# Reading the interface of a minibinder for a GIY-YIG domain protein

The target is a bacterial GIY-YIG domain-containing protein, possibly just one domain of it, and the binder is a 92-residue minibinder. All complexes here are modelled, so structures and binding outcomes alike are predictions, not measurements.

Target sequence: MAMSSEGKTSYFYVLHCRDGTLYAGYTTNLERRLKEHNTGIGAKYTRLKKRRPLRMIYAEAHPSRSAATKAEAAFKKRTRSQKNTFLIEQGIKIPFEKQKTCIIREEPIKDDQHAEKL

Starting design: QSVREIRLSARQERRLAEILRERYPDDSPSDAVELRAYVRDDDGDGSVTAAFQFVRRLAAAAAAPGERVIDFTPIVVEDRAEYEEIMRRVDA

In the starting model, the binder's third strand pairs with the target strand carrying C102 and I104. From that binder strand, F72 reaches target L34, M56 and C102, while P74 and V76 lie against target N38 and P53. The binder's first two strands face the target helix that includes E31, K35 and T39. Every mutation below is in the binder and is made on the best design so far.

## Trial 1: P74R

Problem: Binder P74, in the third strand, rests against target N38, P53 and R55. Is P74R predicted to be deleterious to binding?

Solution: Yes, it is deleterious in the model. Arginine touches target L34, N38 and R55 and hydrogen-bonds to the L54 backbone, but leaves P53. Lost ring contact and a positive charge beside target R55 probably outweigh the new bond.

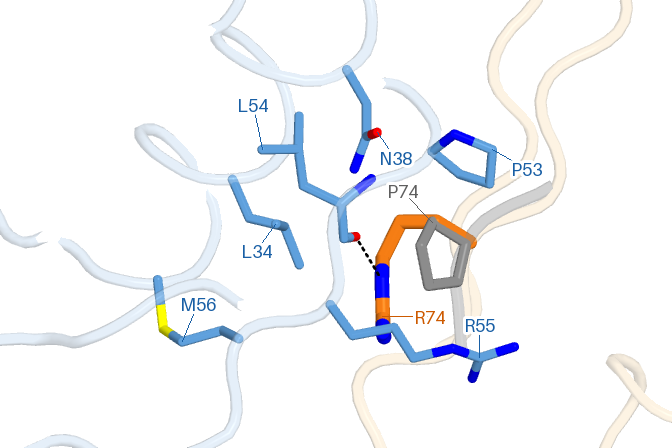
P74R near target L34, N38, P53 and R55, with the old side chain gray, the new one orange and target residues blue. The close-ups each come from a single predicted structure, whose polar contacts are dashed; some don't hold up in repeat predictions, and the text doesn't count them.

## Trial 2: R40Y

Problem: Binder R40, in the first strand, hydrogen-bonds to the target T39 backbone and sits near the like-charged target R52. Does the R40Y variant lose or gain predicted affinity?

Solution: It loses predicted affinity. Tyrosine bonds to the target N38 backbone and touches R52 and P53. The binder shifts, gaining some contacts but losing others at target N38, T39 and I41. The original bond may help hold it in position.

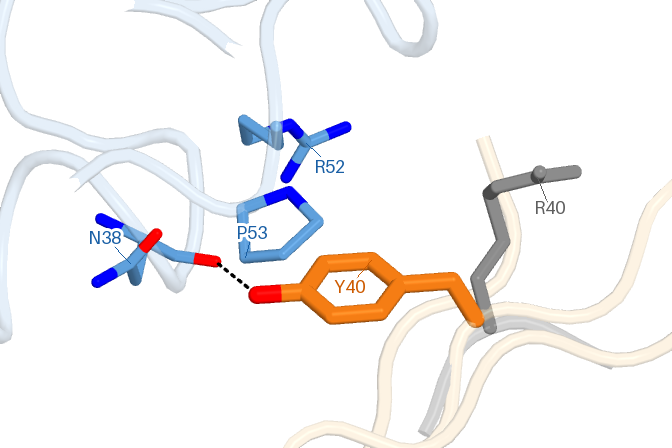
R40Y with target N38, R52 and P53, the old binder laid onto the new pose.

## Trial 3: V76A

Problem: Binder V76, in the third strand, nestles against target N38 and P53. Is modelled binding better after V76A, or not?

Solution: Not. It is predicted to be far worse, and the binder cannot be placed reliably. Alanine probably leaves a gap where valine's branches meet the target, and it is also less suited to a strand.

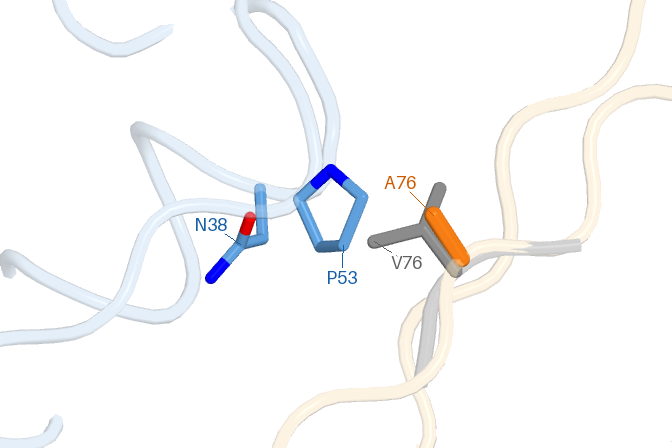
V76A beside target N38 and P53.

## Trial 4: V69T

Problem: Binder V69, in the third strand, touches target T101. Is V69T expected to harm binding?

Solution: No, it is predicted to be about neutral. Threonine has nearly the same branched shape and keeps the contact, which suggests this spot tolerates a hydroxyl. Valine stays.

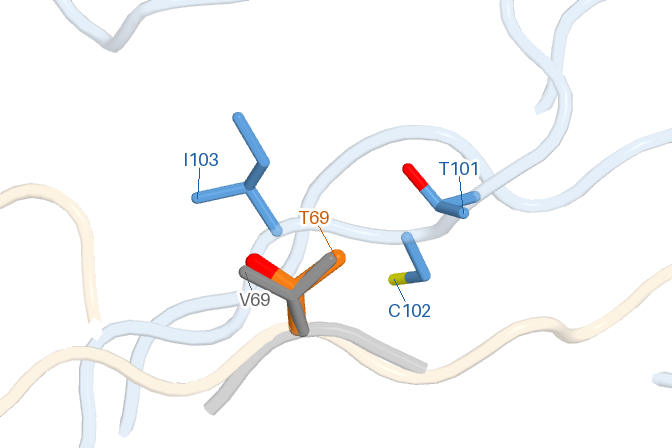
V69T with target T101, C102 and I103.

## Trial 5: F72W and P74S

Problem: In the binder's third strand, F72 contacts target L34, M56 and C102, and P74 contacts target N38, P53 and R55. With F72W and P74S together, is predicted affinity lost or gained?

Solution: The model shows a gain, and both mutations are carried forward. Tryptophan keeps phenylalanine's partners and adds target L30, E31 and I104. Serine trades proline's contacts for a hydrogen bond to target N38, while binder Q53 lets go of target K35. The larger ring plausibly fills a mostly hydrophobic patch better, but this trial cannot separate the two mutations.

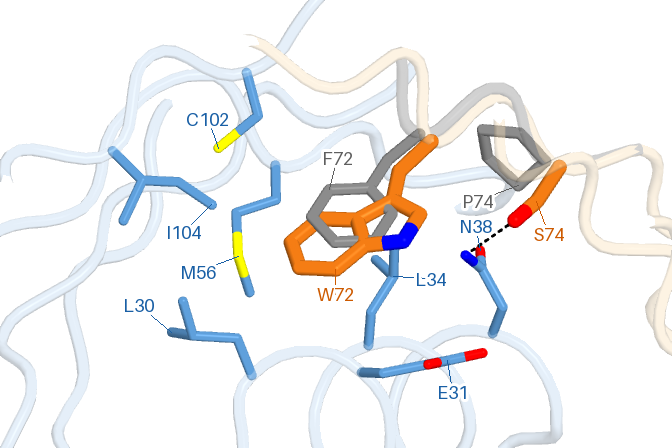
F72W and P74S among target L30, E31, L34, N38, M56, C102 and I104.

## Trial 6: E67A and R68K

Problem: In the binder's third strand, E67 now touches target I103. R68 pairs backbones with target I104, lies against I104 and E106, and forms a salt bridge with E106. Do E67A and R68K improve predicted binding, or not?

Solution: Not; the prediction is about unchanged, and neither is kept. Lysine, also long and positive, reproduces arginine's interactions, while alanine only grazes the target strand. Binder G66 loses its backbone bonds to target E106 and E107, and binder V3 leaves target K35, with little apparent net cost.

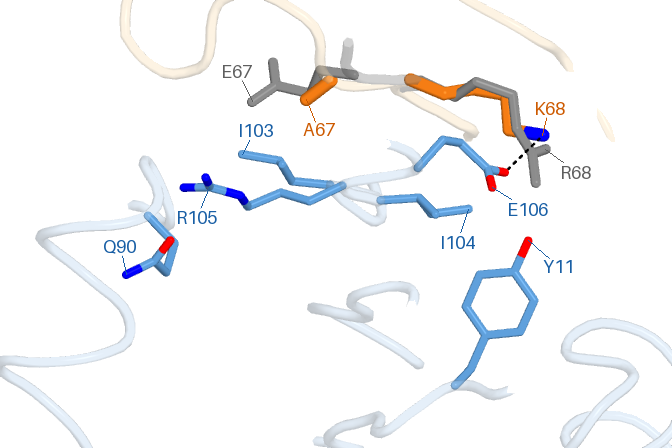
E67A and R68K near target I103, I104, R105 and E106.

## Trial 7: R68G and E78I

Problem: Binder R68 engages target I104 and E106. Binder E78, in a loop, touches target K49 and forms a salt bridge with target R52. Are R68G and E78I together predicted to be deleterious?

Solution: Yes, severely so in the model, which finds no dependable arrangement. Both salt bridges become impossible, and glycine may loosen the pairing strand. The blame cannot be assigned to either mutation alone.

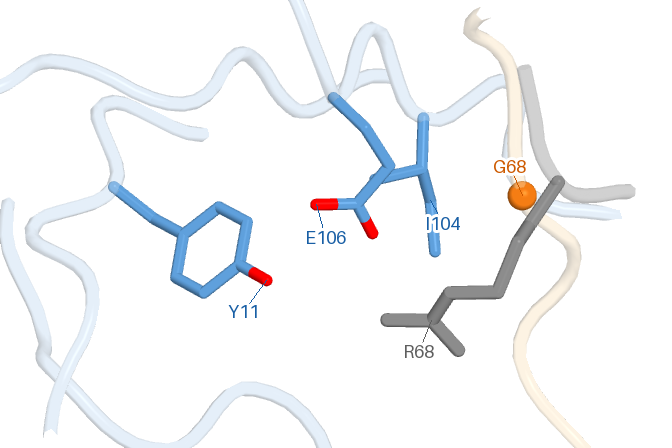
R68G with target Y11, I104 and E106.

## Trial 8: Y38F

Problem: Binder Y38, in the first strand, leans on target K35. Would the Y38F variant be expected to lose or gain affinity?

Solution: Neither, as the prediction hardly moves. Phenylalanine keeps the contact, so the ring seems to matter more than the hydroxyl. Binder E34 also comes near the like-charged target E31. Tyrosine stays.

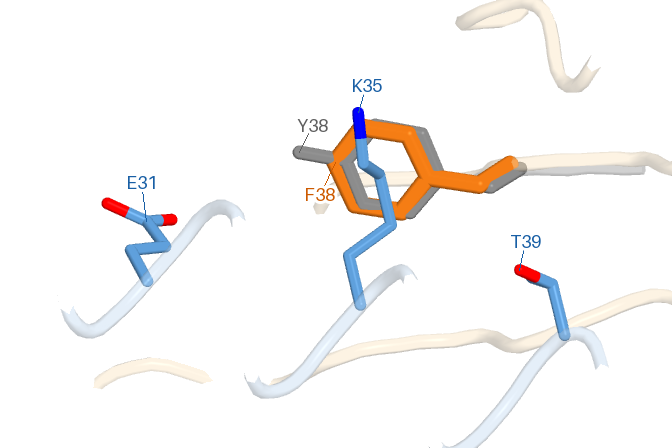
Y38F beside target E31, K35 and T39.

## Trial 9: A51R

Problem: Binder A51, in the second strand, sits against target N38. Is computed binding better after A51R, or not?

Solution: Not. It is computed to be far worse, with no trustworthy placement of the binder. Where a methyl group already reaches the target helix, there is probably no room for a long, charged side chain.

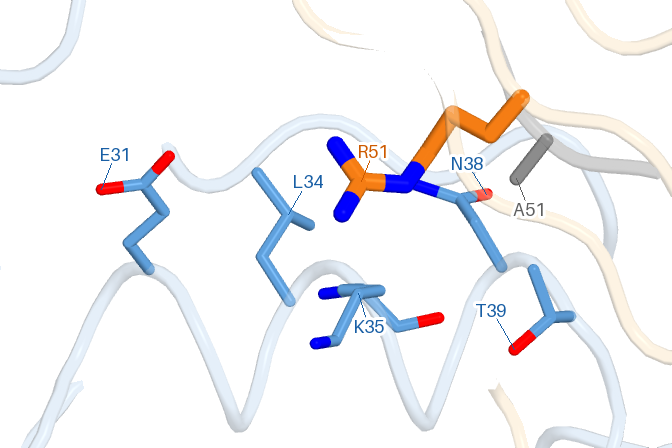
A51R facing target E31, L34, K35, N38 and T39.

## Trial 10: R40D

Problem: Binder R40 still bonds to the target T39 backbone, close to target R52. Is R40D, which reverses the charge, predicted to hurt binding?

Solution: Yes, the predicted loss is large, and the model settles on no reliable complex. An acid might seem a good partner for target R52, but aspartate is short and cannot donate a hydrogen bond to a backbone carbonyl. As with tyrosine, losing the bond to target T39 is a likely cause.

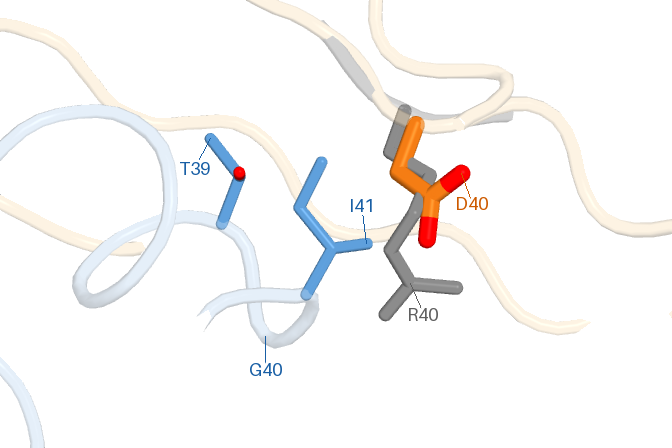
R40D near target T39, G40 and I41.

## Trial 11: R40E and S74G

Problem: Binder R40 bonds to the target T39 backbone, and binder S74 to target N38. Does a variant with R40E and S74G lose or gain modelled affinity?

Solution: It loses a great deal in the model, and its placement is uncertain. Glutamate is longer than aspartate but still no donor, and glycine removes serine's hydroxyl while making the strand more flexible. Either change could be responsible.

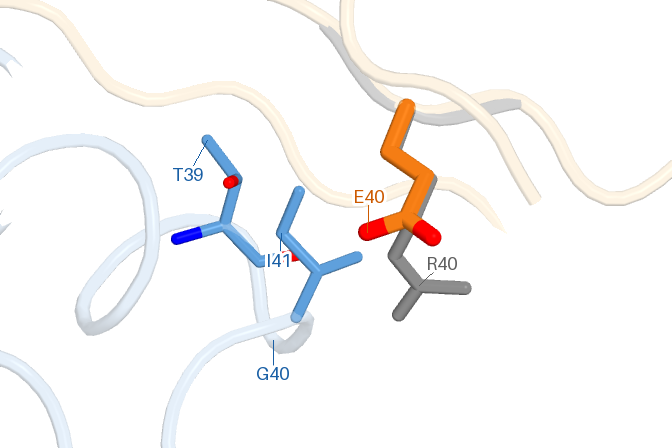
R40E with target T39, G40 and I41, the variant laid onto the earlier design's pose.

## Trial 12: V76P

Problem: Binder V76 contacts target N38 and P53. Does V76P make for better predicted binding, or not?

Solution: Not; the prediction is far worse. Proline touches target R52 and P53 but leaves N38, which binder S74 now lies against, and binder V3 loses target K35. Together with the alanine result, this suggests the site needs valine's branched shape and preference for strands.

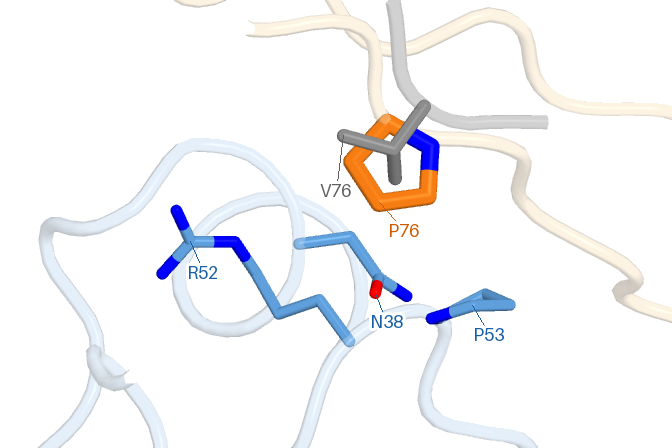
V76P beside target N38, R52 and P53.

## Trial 13: V3A and Q53N

Problem: Binder V3, in a loop, touches target K35, T39 and I41. Binder Q53, in the second strand, touches target L34. Are V3A and Q53N expected to be deleterious?

Solution: Yes, predicted binding weakens. Alanine retains only target T39, and asparagine leaves target L34 and merely brushes K35. Both shorter side chains cover less of the target, a likely explanation, though their shares are unknown.

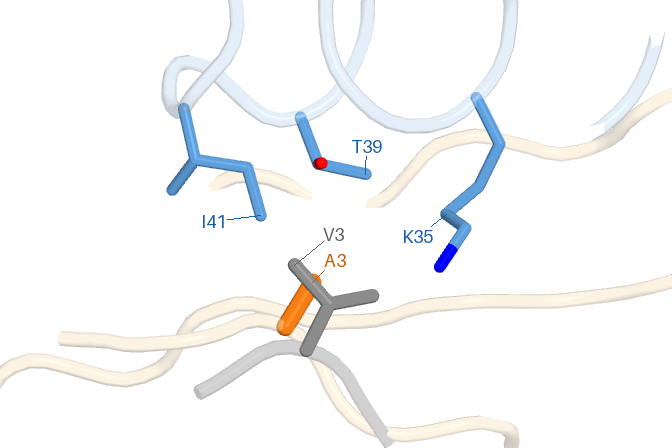
V3A with target K35, T39 and I41.

## Trial 14: Q53M

Problem: Binder Q53 meets the target helix at L34. Relative to the best design so far, does Q53M lose or gain predicted affinity?

Solution: It gains predicted affinity and is carried forward. Methionine lies across target E31, L34 and K35. Its flexible, nonpolar chain probably suits the leucine, and the carbon stems of the charged residues, better than an amide does.

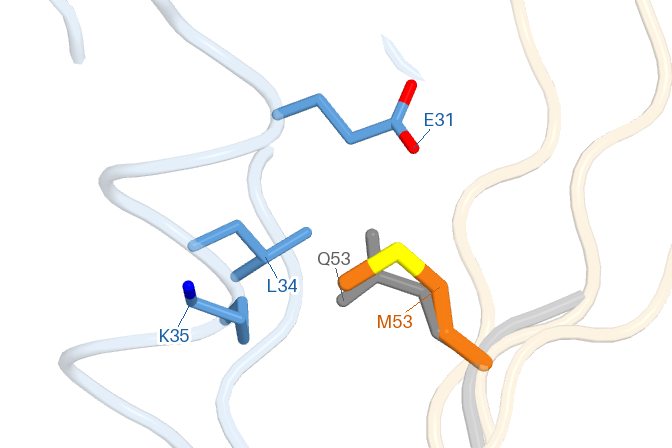
Q53M against target E31, L34 and K35.

## Trial 15: E78L

Problem: Binder E78 touches target K49 and pairs its charge with target R52. Is modelled binding better after E78L, or not?

Solution: Not. It is worse in the model. Leucine keeps the contact with target K49 but cannot form the salt bridge, which appears to help in this design.

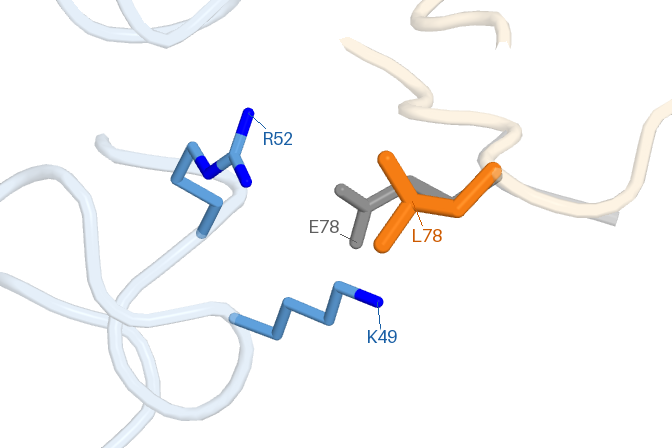
E78L near target K49 and R52.

## Trial 16: S74P

Problem: Binder S74 hydrogen-bonds to target N38. Is S74P, a return to the starting residue, predicted to be deleterious?

Solution: No; it is advantageous in the model and is carried forward. Proline sits against target N38 and P53, and binder T73 gains a hydrogen bond to target R55, although binder M53 leaves target E31. The compact ring seems to fit better than serine, suggesting that tryptophan drove the predicted gain in trial 5.

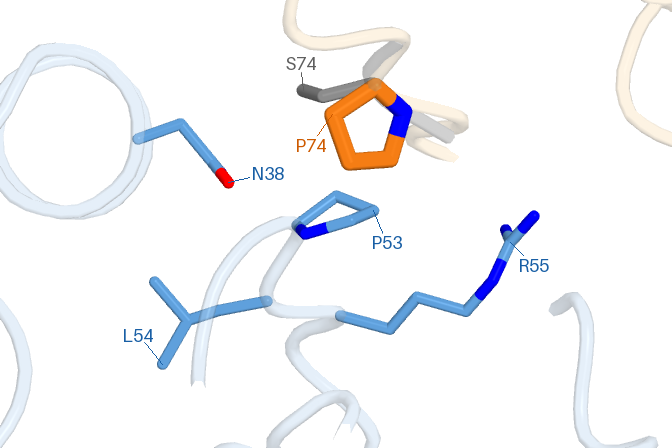
S74P with target N38, P53, L54 and R55.

## Trial 17: V55L

Problem: Binder V55, in the second strand, only skims target E31. Does the V55L variant lose or gain computed affinity?

Solution: It loses computed affinity. Leucine makes no consistent contact with the target, and the contacts do not explain the loss. Valine may simply support the binder's own sheet better.

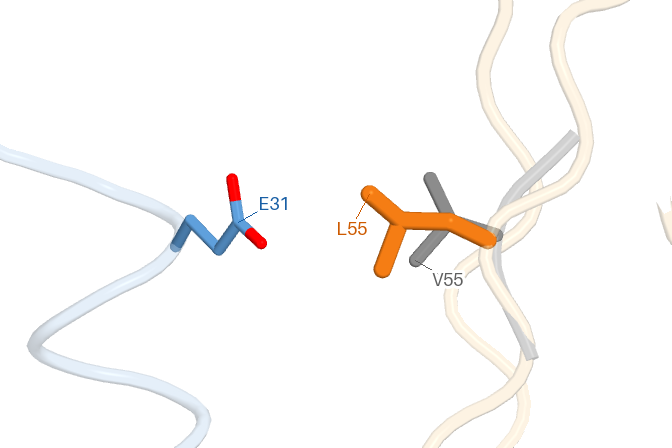
V55L near target E31.

## Trial 18: E78L

Problem: Binder E78 still touches target K49 and forms a salt bridge with target R52, now in a design with proline at 74. Is predicted binding better after E78L, or not?

Solution: Not better; it is predicted to be about the same, and glutamate stays. As in trial 15, leucine keeps target K49 and loses the salt bridge. The contacts do not explain the different outcome, so the bridge's value may depend on the rest of the design.

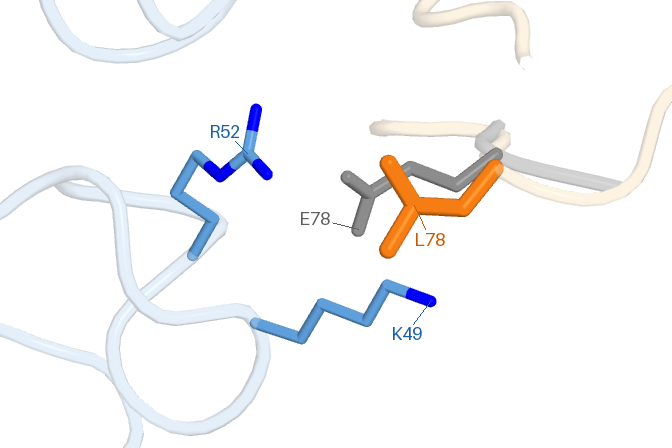
E78L beside target K49 and R52.

## The best design and what the target wants

The best design overall comes from trial 16. It differs from the start only by Q53M and F72W, has a confidently modelled interface, and is predicted to bind far better.

Final design: QSVREIRLSARQERRLAEILRERYPDDSPSDAVELRAYVRDDDGDGSVTAAFMFVRRLAAAAAAPGERVIDWTPIVVEDRAEYEEIMRRVDA

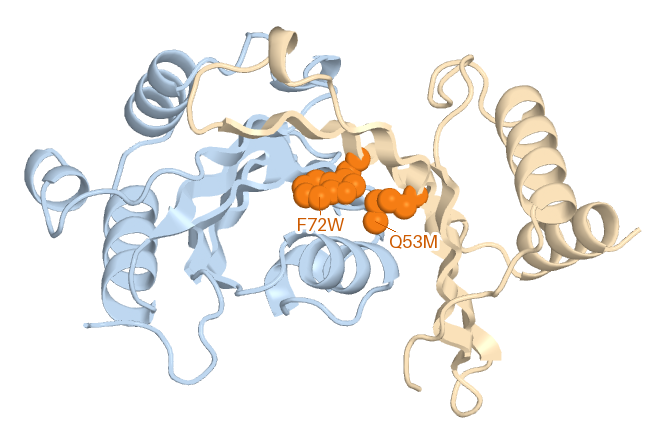
The whole final complex, with the target pale blue, the binder pale orange and side chains that differ from the start as orange spheres.

The predictions favor a binder strand that pairs with target C102 and I104 and presents a large aromatic side chain, tryptophan at 72, to the patch formed by target L30, L34, M56, C102 and I104. Beside it, they favor a flexible nonpolar residue, methionine at binder 53, over target L34 and K35. Around target N38 and P53, a close fit appears to matter most: alanine at binder 51, proline at 74 and valine at 76.

Among polar contacts, the models favor arginine at binder 40 for its bond to the target T39 backbone, despite the nearby like charge. Arginine or lysine at binder 68 can pair with target E106. Glutamate at binder 78 is the safer choice opposite target R52, though its predicted benefit varies. Binder 38 tolerates phenylalanine, and 69 tolerates threonine.

The predictions argue against arginine at binder 51 or 74, alanine or proline at 76, leucine at 55, and tyrosine or an acid at 40. Shortening binder 3 and 53 together is also disfavored, as are the tested pairs that put glycine into the third strand.